# Antibody variants against UPF0297 protein CLH_1126

The target is UPF0297 protein CLH_1126 from Clostridium botulinum.

Target sequence: MSKNIEHTMQFDLNKTKEALTKAILTEVYDSLQQKGYNPINQLVGYLISGDPTYITNYNGARALVRKLERDEILEEVIKSYLEIK

Starting antibody Fv, numbered sequentially along each chain: VH: QITLKESGPTLVKPTQTLTLTCTVSGFSLTEYSVHWIRQPPGKALEWLGVIYSDDGKDYNAAFMSRLTITKDNSKNQVVLTMNNMDPVDTATYYCARFSESALADDYWGQGTLVTVSS VL: DIQMTQSPSSLSASVGDRVTITCKASQDIYDVLAWYQQKPGKAPKLLIYDASKLHTGVPDRFSGSGYGTDFTFTISSLQPEDIATYFCQQLLREPPTFGQGTKLEIK

Predicted starting complex, target first:
Amino acid sequence: MSKNIEHTMQFDLNKTKEALTKAILTEVYDSLQQKGYNPINQLVGYLISGDPTYITNYNGARALVRKLERDEILEEVIKSYLEIK
Amino acid sequence: QITLKESGPTLVKPTQTLTLTCTVSGFSLTEYSVHWIRQPPGKALEWLGVIYSDDGKDYNAAFMSRLTITKDNSKNQVVLTMNNMDPVDTATYYCARFSESALADDYWGQGTLVTVSS
Amino acid sequence: DIQMTQSPSSLSASVGDRVTITCKASQDIYDVLAWYQQKPGKAPKLLIYDASKLHTGVPDRFSGSGYGTDFTFTISSLQPEDIATYFCQQLLREPPTFGQGTKLEIK
Repeated sequence: MSKNIEHTMQFDLNKTKEALTKAILTEVYDSLQQKGYNPINQLVGYLISGDPTYITNYNGARALVRKLERDEILEEVIKSYLEIK
Repeated sequence: QITLKESGPTLVKPTQTLTLTCTVSGFSLTEYSVHWIRQPPGKALEWLGVIYSDDGKDYNAAFMSRLTITKDNSKNQVVLTMNNMDPVDTATYYCARFSESALADDYWGQGTLVTVSS
Repeated sequence: DIQMTQSPSSLSASVGDRVTITCKASQDIYDVLAWYQQKPGKAPKLLIYDASKLHTGVPDRFSGSGYGTDFTFTISSLQPEDIATYFCQQLLREPPTFGQGTKLEIK
């Protein structure tokens, strides 16, 4: 029981990070698109430079994206692209 | 020391325009966003809108047609203007500093009660 | 808009008691939730952000937990100065929305 509970909680925490990253990136993408930007270009510019002004402040998007560390975002994106768990 | 203080009239007649000024100290309006939030007597807090550090703005759709938020970075002032006031708009009005890193309103003004009545 | 439902609406407890307040979101907000304290006649104060992180200067008797839609705020040992209304706020989506508050009184 206790070992299964501990493994389940760790797995849930890892999925939680992935889910939060996806949720925030989705919101930021939508906000950038609504403001007429190319969302991929703006997200890439932010990830490379660390300059948050690449991200619109519309609908709170700049505040949301800054909740995530850029290296954590890149890690989740690379894992998703390579289909690594 | 971080402070925010709301100022303006405390009594407004129906159909008139409310103008409130939030004067801030201890931080720069070029670094932090400011929320306007109100609390009708005995009811939940309601977010009205935000003015961001880069002068962008967003408003709650319920108030959007009547609401304008502006600021003057050099005077440390944020101004709320709300048109066509009605008795249901009676509330305590707050300005609060929004922290983008915490995603929270980390410092609030003391609030000012605005009563709308004839 | 995301609705925030708090319970209980009021609570009476003794000094030294453990106090628990809950907050439910109408949609998944992950951990994007803050807790505030508002003492009578005073401005609200941020206590907890990201569901579980203490704001600077907040005593460690205050804590928060939860993820998704169900969140819990706890005072481990109630002190006389903790008389206040407590409320949660989601900040995942605009408009940020608040719970209706829990009025805490001491017996």

All structures and binding changes described here are computational predictions, not experimental observations.

## 1. Heavy D54→S

The starting design, which serves as the first template, has no reliably modelled pose, so heavy D54 in CDR-H2 has no assignable contacts. Replacing it with a small, neutral serine is predicted to make the antibody bind no differently. The pose stays uncertain, and the mutation is not kept.

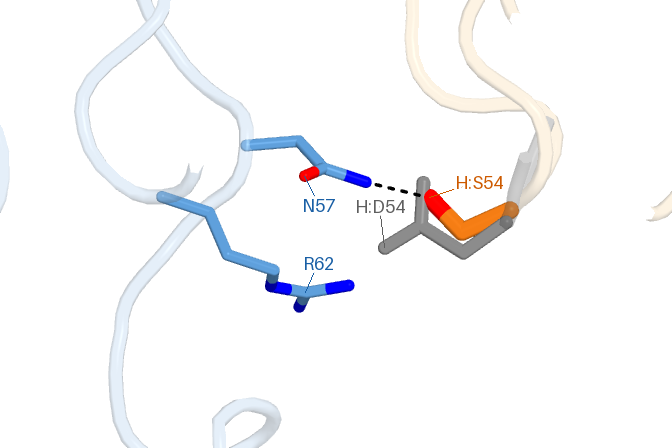
Heavy D54→S with target N57 and R62, showing the old side chain in gray, the new one in orange and target residues in blue. Dashes in these pictures mark polar contacts in a single prediction; only those that persist from model to model count as bonds in the text.

## 2. Heavy Y52→A and heavy L103→Y

This variant removes an aromatic ring from CDR-H2 and adds one to CDR-H3. Its predicted affinity seems as poor as the template's. Neither design settles convincingly on the target, and the template stands.

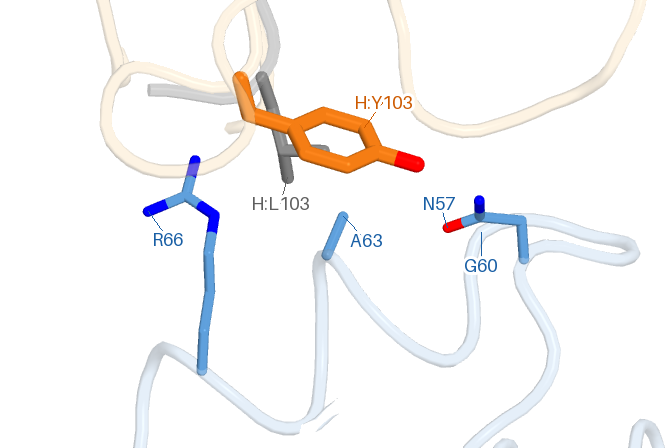
Heavy L103→Y with target N57, G60, A63 and R66, the template overlaid on the variant's pose.

## 3. Heavy D54→L and heavy G56→H

Within CDR-H2, an acid becomes hydrophobic and a flexible glycine gives way to a bulky histidine. For this pair, computed binding is unaffected. There are still no trustworthy contacts to interpret, and both mutations are dropped.

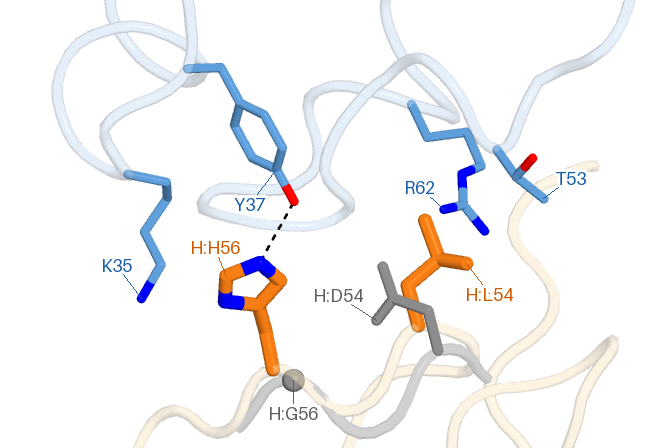
Heavy D54→L and G56→H with target K35, Y37, T53 and R62, the template overlaid on the variant's pose.

## 4. Heavy D58→R and light Y30→F

A charge reversal in CDR-H2 accompanies the removal of a hydroxyl from CDR-L1. Together they are expected to leave the antibody binding just as poorly. Its placement remains unresolved, and neither mutation is retained.

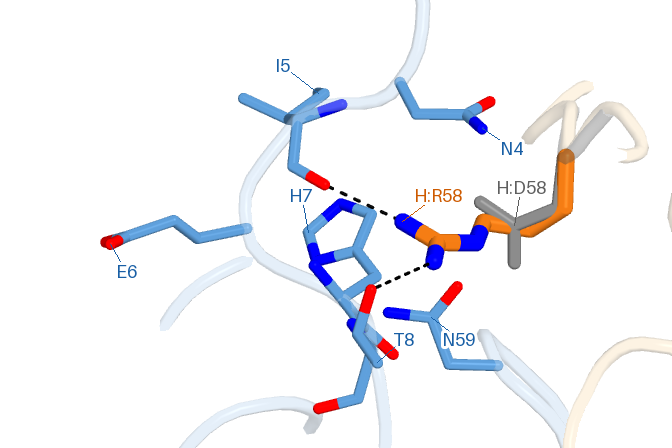
Heavy D58→R with target N4 to T8 and N59, the template overlaid on the variant's pose.

## 5. Light R93→Y

Light R93 in CDR-L3 trades its positive charge for an aromatic ring. Modelled affinity is apparently the same as that of the template, which stays. With no dependable pose on either side, the tie says little about this arginine's value in a formed interface.

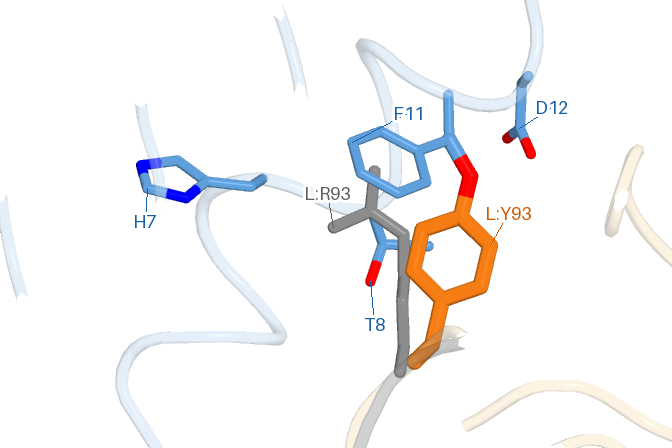
Light R93→Y with target H7, T8, F11 and D12, the template overlaid on the variant's pose.

## 6. Heavy G56→D

Heavy G56 in CDR-H2, which has no assignable partner, acquires a short acidic side chain. With this mutation, predicted binding improves greatly, and the variant becomes the template.

The complex now has a credible pose, with heavy D56 resting against target N57. The side chain may supply a polar contact surface that glycine lacks, and it may also limit the loop's flexibility. It forms no salt bridge, so the gain need not come from its charge.

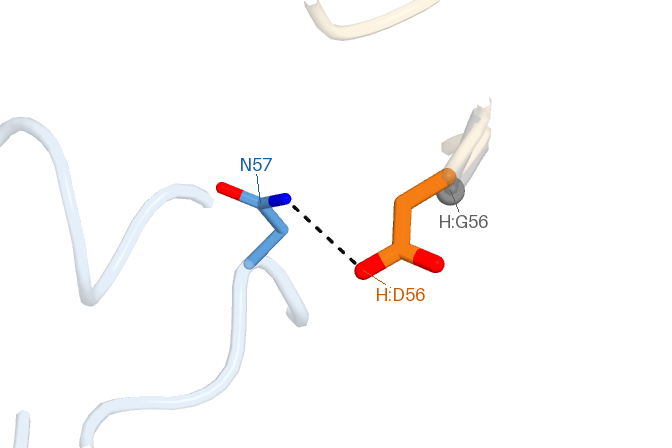
Heavy G56→D with target N57.

## 7. Heavy E100→S

Heavy E100 in CDR-H3 lies against target A63 and forms a salt bridge with target R66. Shortening it to serine makes little difference to predicted binding.

The antibody adopts another pose, in which heavy S100 makes a backbone hydrogen bond with target K17 and both touches and hydrogen-bonds to target E69. The tie may therefore reflect an alternative fit, and does not show that the original pose can spare the bridge. The template keeps its glutamate.

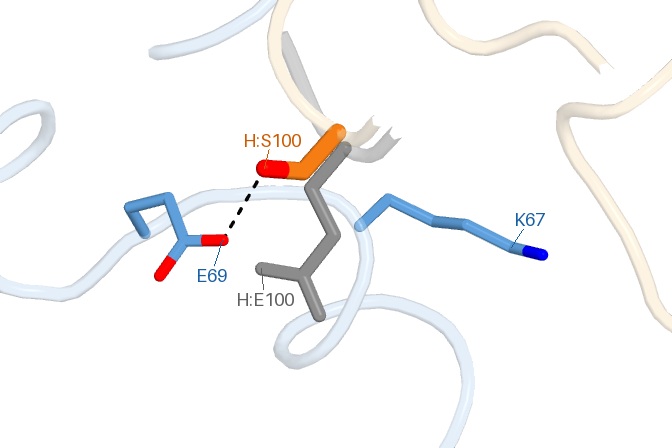
Heavy E100→S with target K67 and E69, the template overlaid on the variant's pose.

## 8. Heavy D58→R

Arginine replaces heavy D58, which hydrogen-bonds to the backbone of target N59. The variant's computed affinity appears about equal to the template's.

The pose shifts, and the arginine sits near the like charge of target K35. Heavy D54 and D56 lose interactions with target N57, and heavy F98 leaves target A63, while light Y30 gains contacts with target E27 and L64. These changes plausibly cancel out, and the mutation is not adopted.

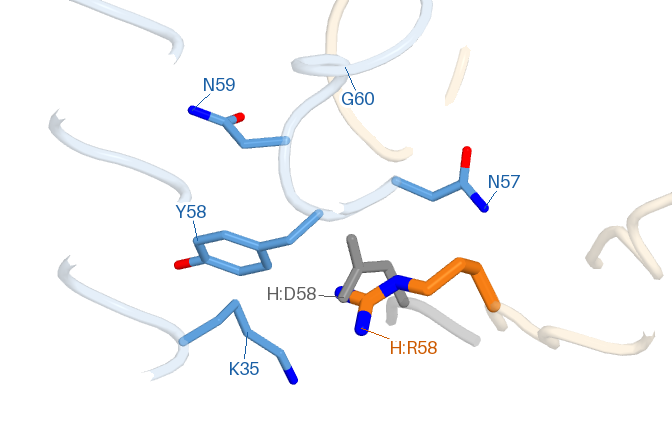
Heavy D58→R with target K35 and N57 to G60.

## 9. Heavy Y52→L and light Y30→W

Leucine replaces heavy Y52, which leans on target N57, and tryptophan replaces light Y30, which covers target A19, L20 and A23. In this case, modelled binding suffers severely.

No reliable pose remains, and the pair is rejected. Leucine may fit the polar target loop less well than tyrosine, or tryptophan may crowd the helix, but the two effects cannot be separated.

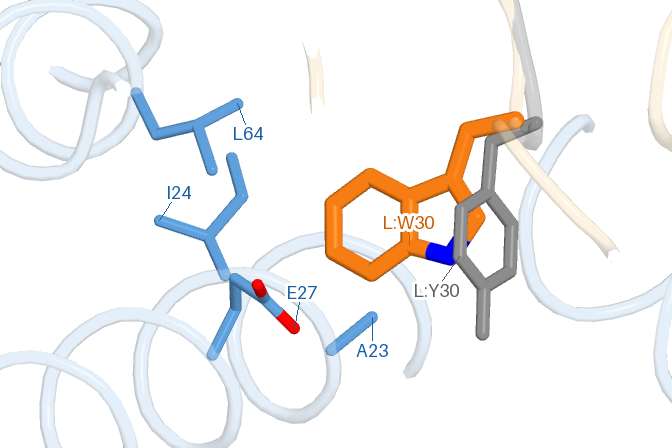
Light Y30→W with target A23, I24, E27 and L64, the template overlaid on the variant's pose.

## 10. Heavy D56→S and light D31→Q

Two acids become neutral: heavy D56, which contacts target N57, and light D31 in CDR-L1, which pairs with target K67. The antibody is predicted to bind much as before.

Heavy S56 hydrogen-bonds to target N57, and heavy Y52 and D58 gain hydrogen bonds to the backbone of target G60. Light Q31 only grazes target L20, and target K67 loses both that salt bridge and its contact with light V32. A small polar residue seems sufficient at heavy 56, although gains there could mask a cost in the light chain. The template is unchanged.

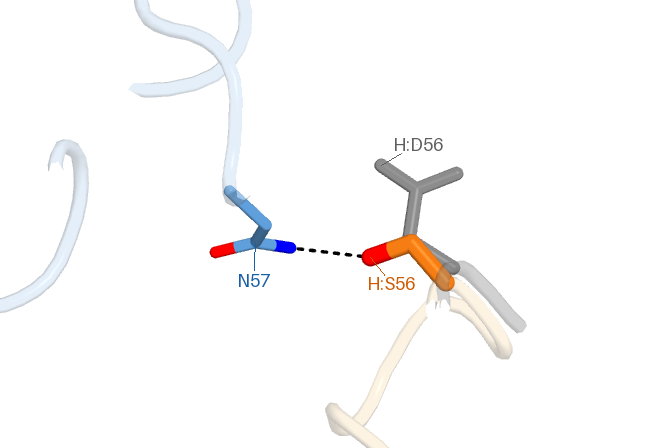
Heavy D56→S with target N57.

## 11. Light Y30→I

The ring of light Y30, lying across target A19, L20 and A23, gives way to a branched aliphatic group. Compared with the template's, expected affinity is roughly the same.

Isoleucine still reaches target L20 and A23, suggesting that this patch does not require an aromatic partner. Light E94 gains packing with target G60, whereas light D31 and V32 lose their hold on target K67 and light Y67 loses a hydrogen bond to the backbone of target T16. The mutation is set aside.

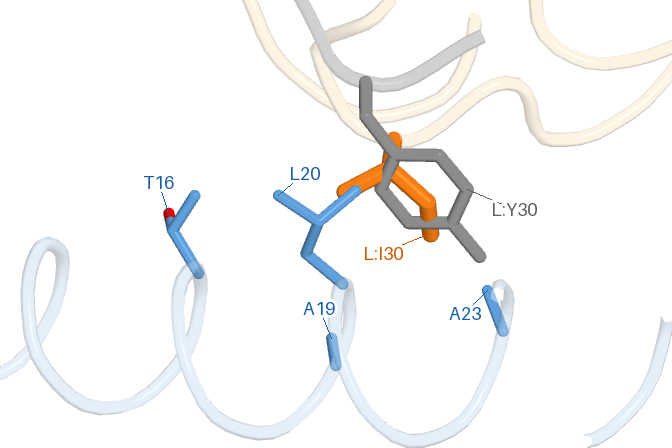
Light Y30→I with target T16, A19, L20 and A23.

## 12. Heavy D54→Q and heavy L103→E

Heavy D54 hydrogen-bonds to target N57 and forms a salt bridge with target R62, while heavy L103 sits against target A63 and K67. When they become glutamine and glutamate, respectively, predicted binding deteriorates sharply.

The variant cannot be placed with confidence and is discarded. Glutamine lacks the charge to pair with arginine, and glutamate may be costly to bury against alanine, so either mutation could be responsible.

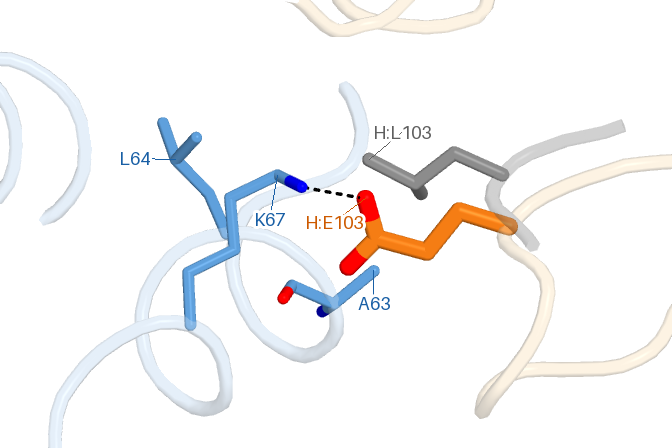
Heavy L103→E with target A63, L64 and K67.

## 13. Heavy D58→L and heavy E100→L

Leucines replace heavy D58, the partner of the target N59 backbone, and heavy E100, the partner of target A63 and R66. In the model, they make the antibody bind far worse.

The pose becomes indeterminate, and neither is kept. Each acid can be exchanged singly for a polar residue, albeit with a change in pose, so the loss may stem from removing both at once or from introducing side chains unable to hydrogen-bond.

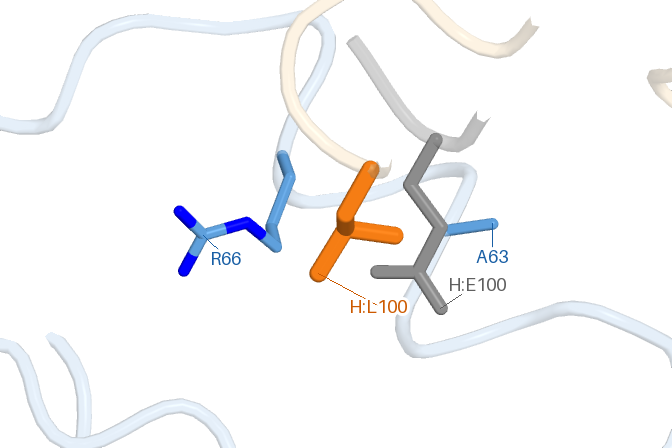
Heavy E100→L with target A63 and R66.

## 14. Heavy D54→W and heavy E100→I

Heavy D54 and E100, which form salt bridges with target R62 and R66 respectively, become tryptophan and isoleucine. This variant's predicted affinity is far lower than the template's.

It has no convincing pose and is dropped. Facing two arginines with bulky nonpolar groups probably leaves their charges uncompensated, though each mutation's share is unknown.

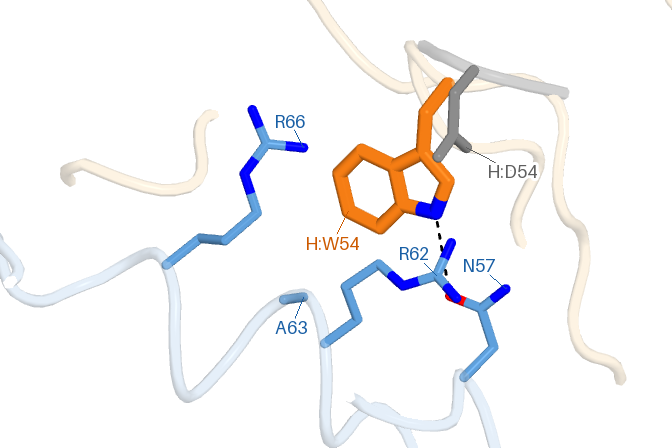
Heavy D54→W with target N57, R62, A63 and R66, the template overlaid on the variant's pose.

## 15. Light D50→W and light R93→E

Light D50 in CDR-L2 forms a salt bridge with target K67, and light R93 forms another with target E27. With tryptophan and glutamate in their respective places, computed binding suffers heavily.

The antibody loses its defined placement, and the template stands. The pair removes both bridges and could set one glutamate against another, which suggests that charge matching matters here without showing which site matters more.

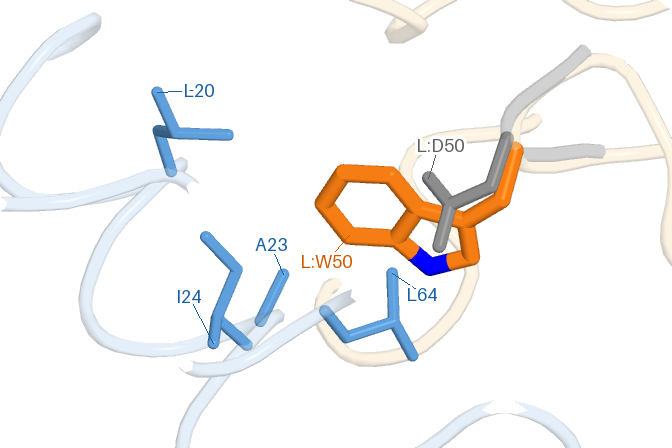
Light D50→W with target L20, A23, I24 and L64, the template overlaid on the variant's pose.

## 16. Heavy D54→L

Heavy D54, the partner of target N57 and R62, now changes alone to leucine. The mutation is predicted to make the antibody bind much more weakly.

No dependable pose survives, and aspartate is retained. Leucine has a similar branched shape but offers neither charge nor side-chain hydrogen bonds, so the carboxylate itself is probably what counts. Its loss could also account for variants 12 and 14.

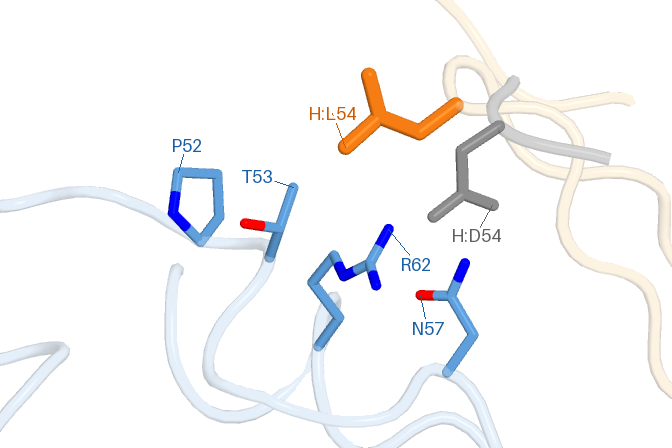
Heavy D54→L with target P52, T53, N57 and R62.

## 17. Light Y30→T and light E94→Q

Threonine replaces light Y30 over target A19, L20 and A23. Glutamine replaces light E94 in CDR-L3, which touches target N59 and hydrogen-bonds to the backbone of target G60. Modelled affinity is higher than the template's, and both mutations are carried forward.

Light T30 contacts only target L20, and light Q94 only target N59. Elsewhere, heavy Y52 gains a hydrogen bond to the target G60 backbone, heavy D58 meets target Y58, and heavy L103 reaches target L64. The pair may let the heavy chain seat more closely, but neither mutation can be credited alone.

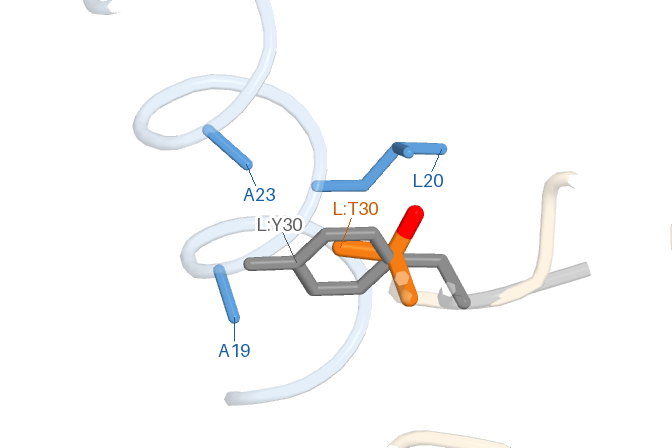
Light Y30→T with target A19, L20 and A23.

## 18. Light P96→Y

Light P96 in CDR-L3 has no persistent contact with the target. On its replacement by tyrosine, predicted binding improves greatly, and the mutation is kept.

The tyrosine merely brushes target N59 and G60, which hardly explains so large a change. Light L92 gains packing against target E27 and L64, while heavy L103 leaves target L64. The effect may be indirect, with the exchange of a rigid proline for a larger residue reshaping CDR-L3.

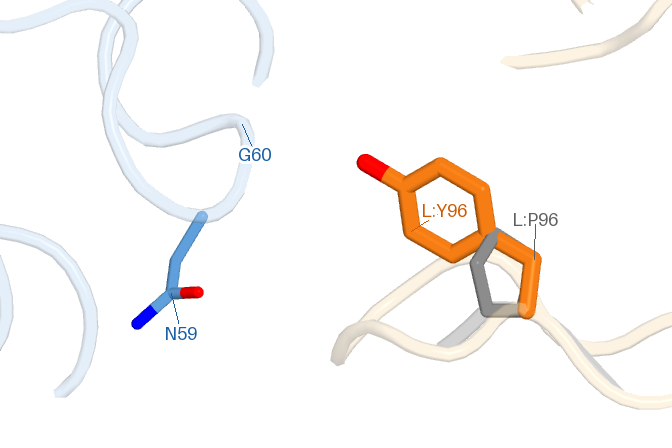
Light P96→Y with target N59 and G60.

## The resulting design and the target's preferences

Variant 18 ranks highest overall. It carries heavy G56→D with light Y30→T, E94→Q and P96→Y, has a confidently modelled interface, and is predicted to bind far better than the starting design.

Final sequence: VH: QITLKESGPTLVKPTQTLTLTCTVSGFSLTEYSVHWIRQPPGKALEWLGVIYSDDDKDYNAAFMSRLTITKDNSKNQVVLTMNNMDPVDTATYYCARFSESALADDYWGQGTLVTVSS VL: DIQMTQSPSSLSASVGDRVTITCKASQDITDVLAWYQQKPGKAPKLLIYDASKLHTGVPDRFSGSGYGTDFTFTISSLQPEDIATYFCQQLLRQPYTFGQGTKLEIK

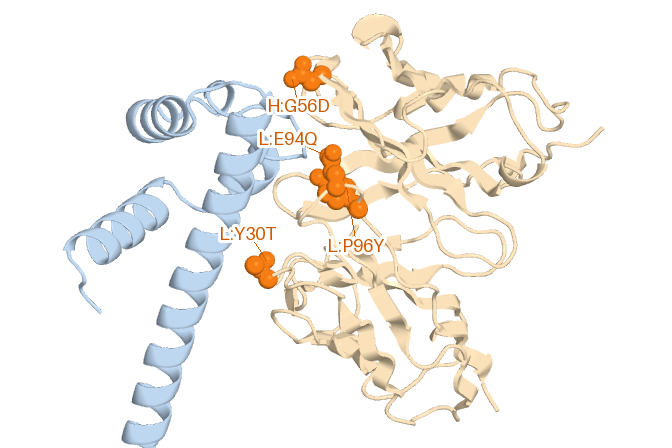
The whole final complex, with the target in pale blue, the antibody in pale orange and side chains that differ from the start as orange spheres.

The predictions favor a polar CDR-H2 against the target loop from N57 to G60. The clearest preferences are for aspartate at heavy 54, engaging target N57 and R62, and a small polar side chain at heavy 56, where aspartate or apparently serine serves. Heavy Y52 and D58 add hydrogen bonds to the loop's backbone.

Along the target helices, the favored design matches charges: heavy E100 with target R66, light D31 and D50 with target K67, and light R93 with target E27. None of these pairs is shown to be individually essential. Nonpolar packing accompanies them, with heavy F98 and L103 on target A63, light V32 on target K67 and light L92 on target L64. Tyrosine is preferred to proline at light 96, and a small threonine at light 30 is favored in combination with neutral glutamine at light 94.

The predictions argue against glycine at heavy 56 and against removing the carboxylate at heavy 54. On the evidence of paired mutations only, they also disfavor hydrophobic replacements for heavy D58, heavy E100 and light D50, glutamate at heavy 103 or light 93, and leucine at heavy 52 together with tryptophan at light 30.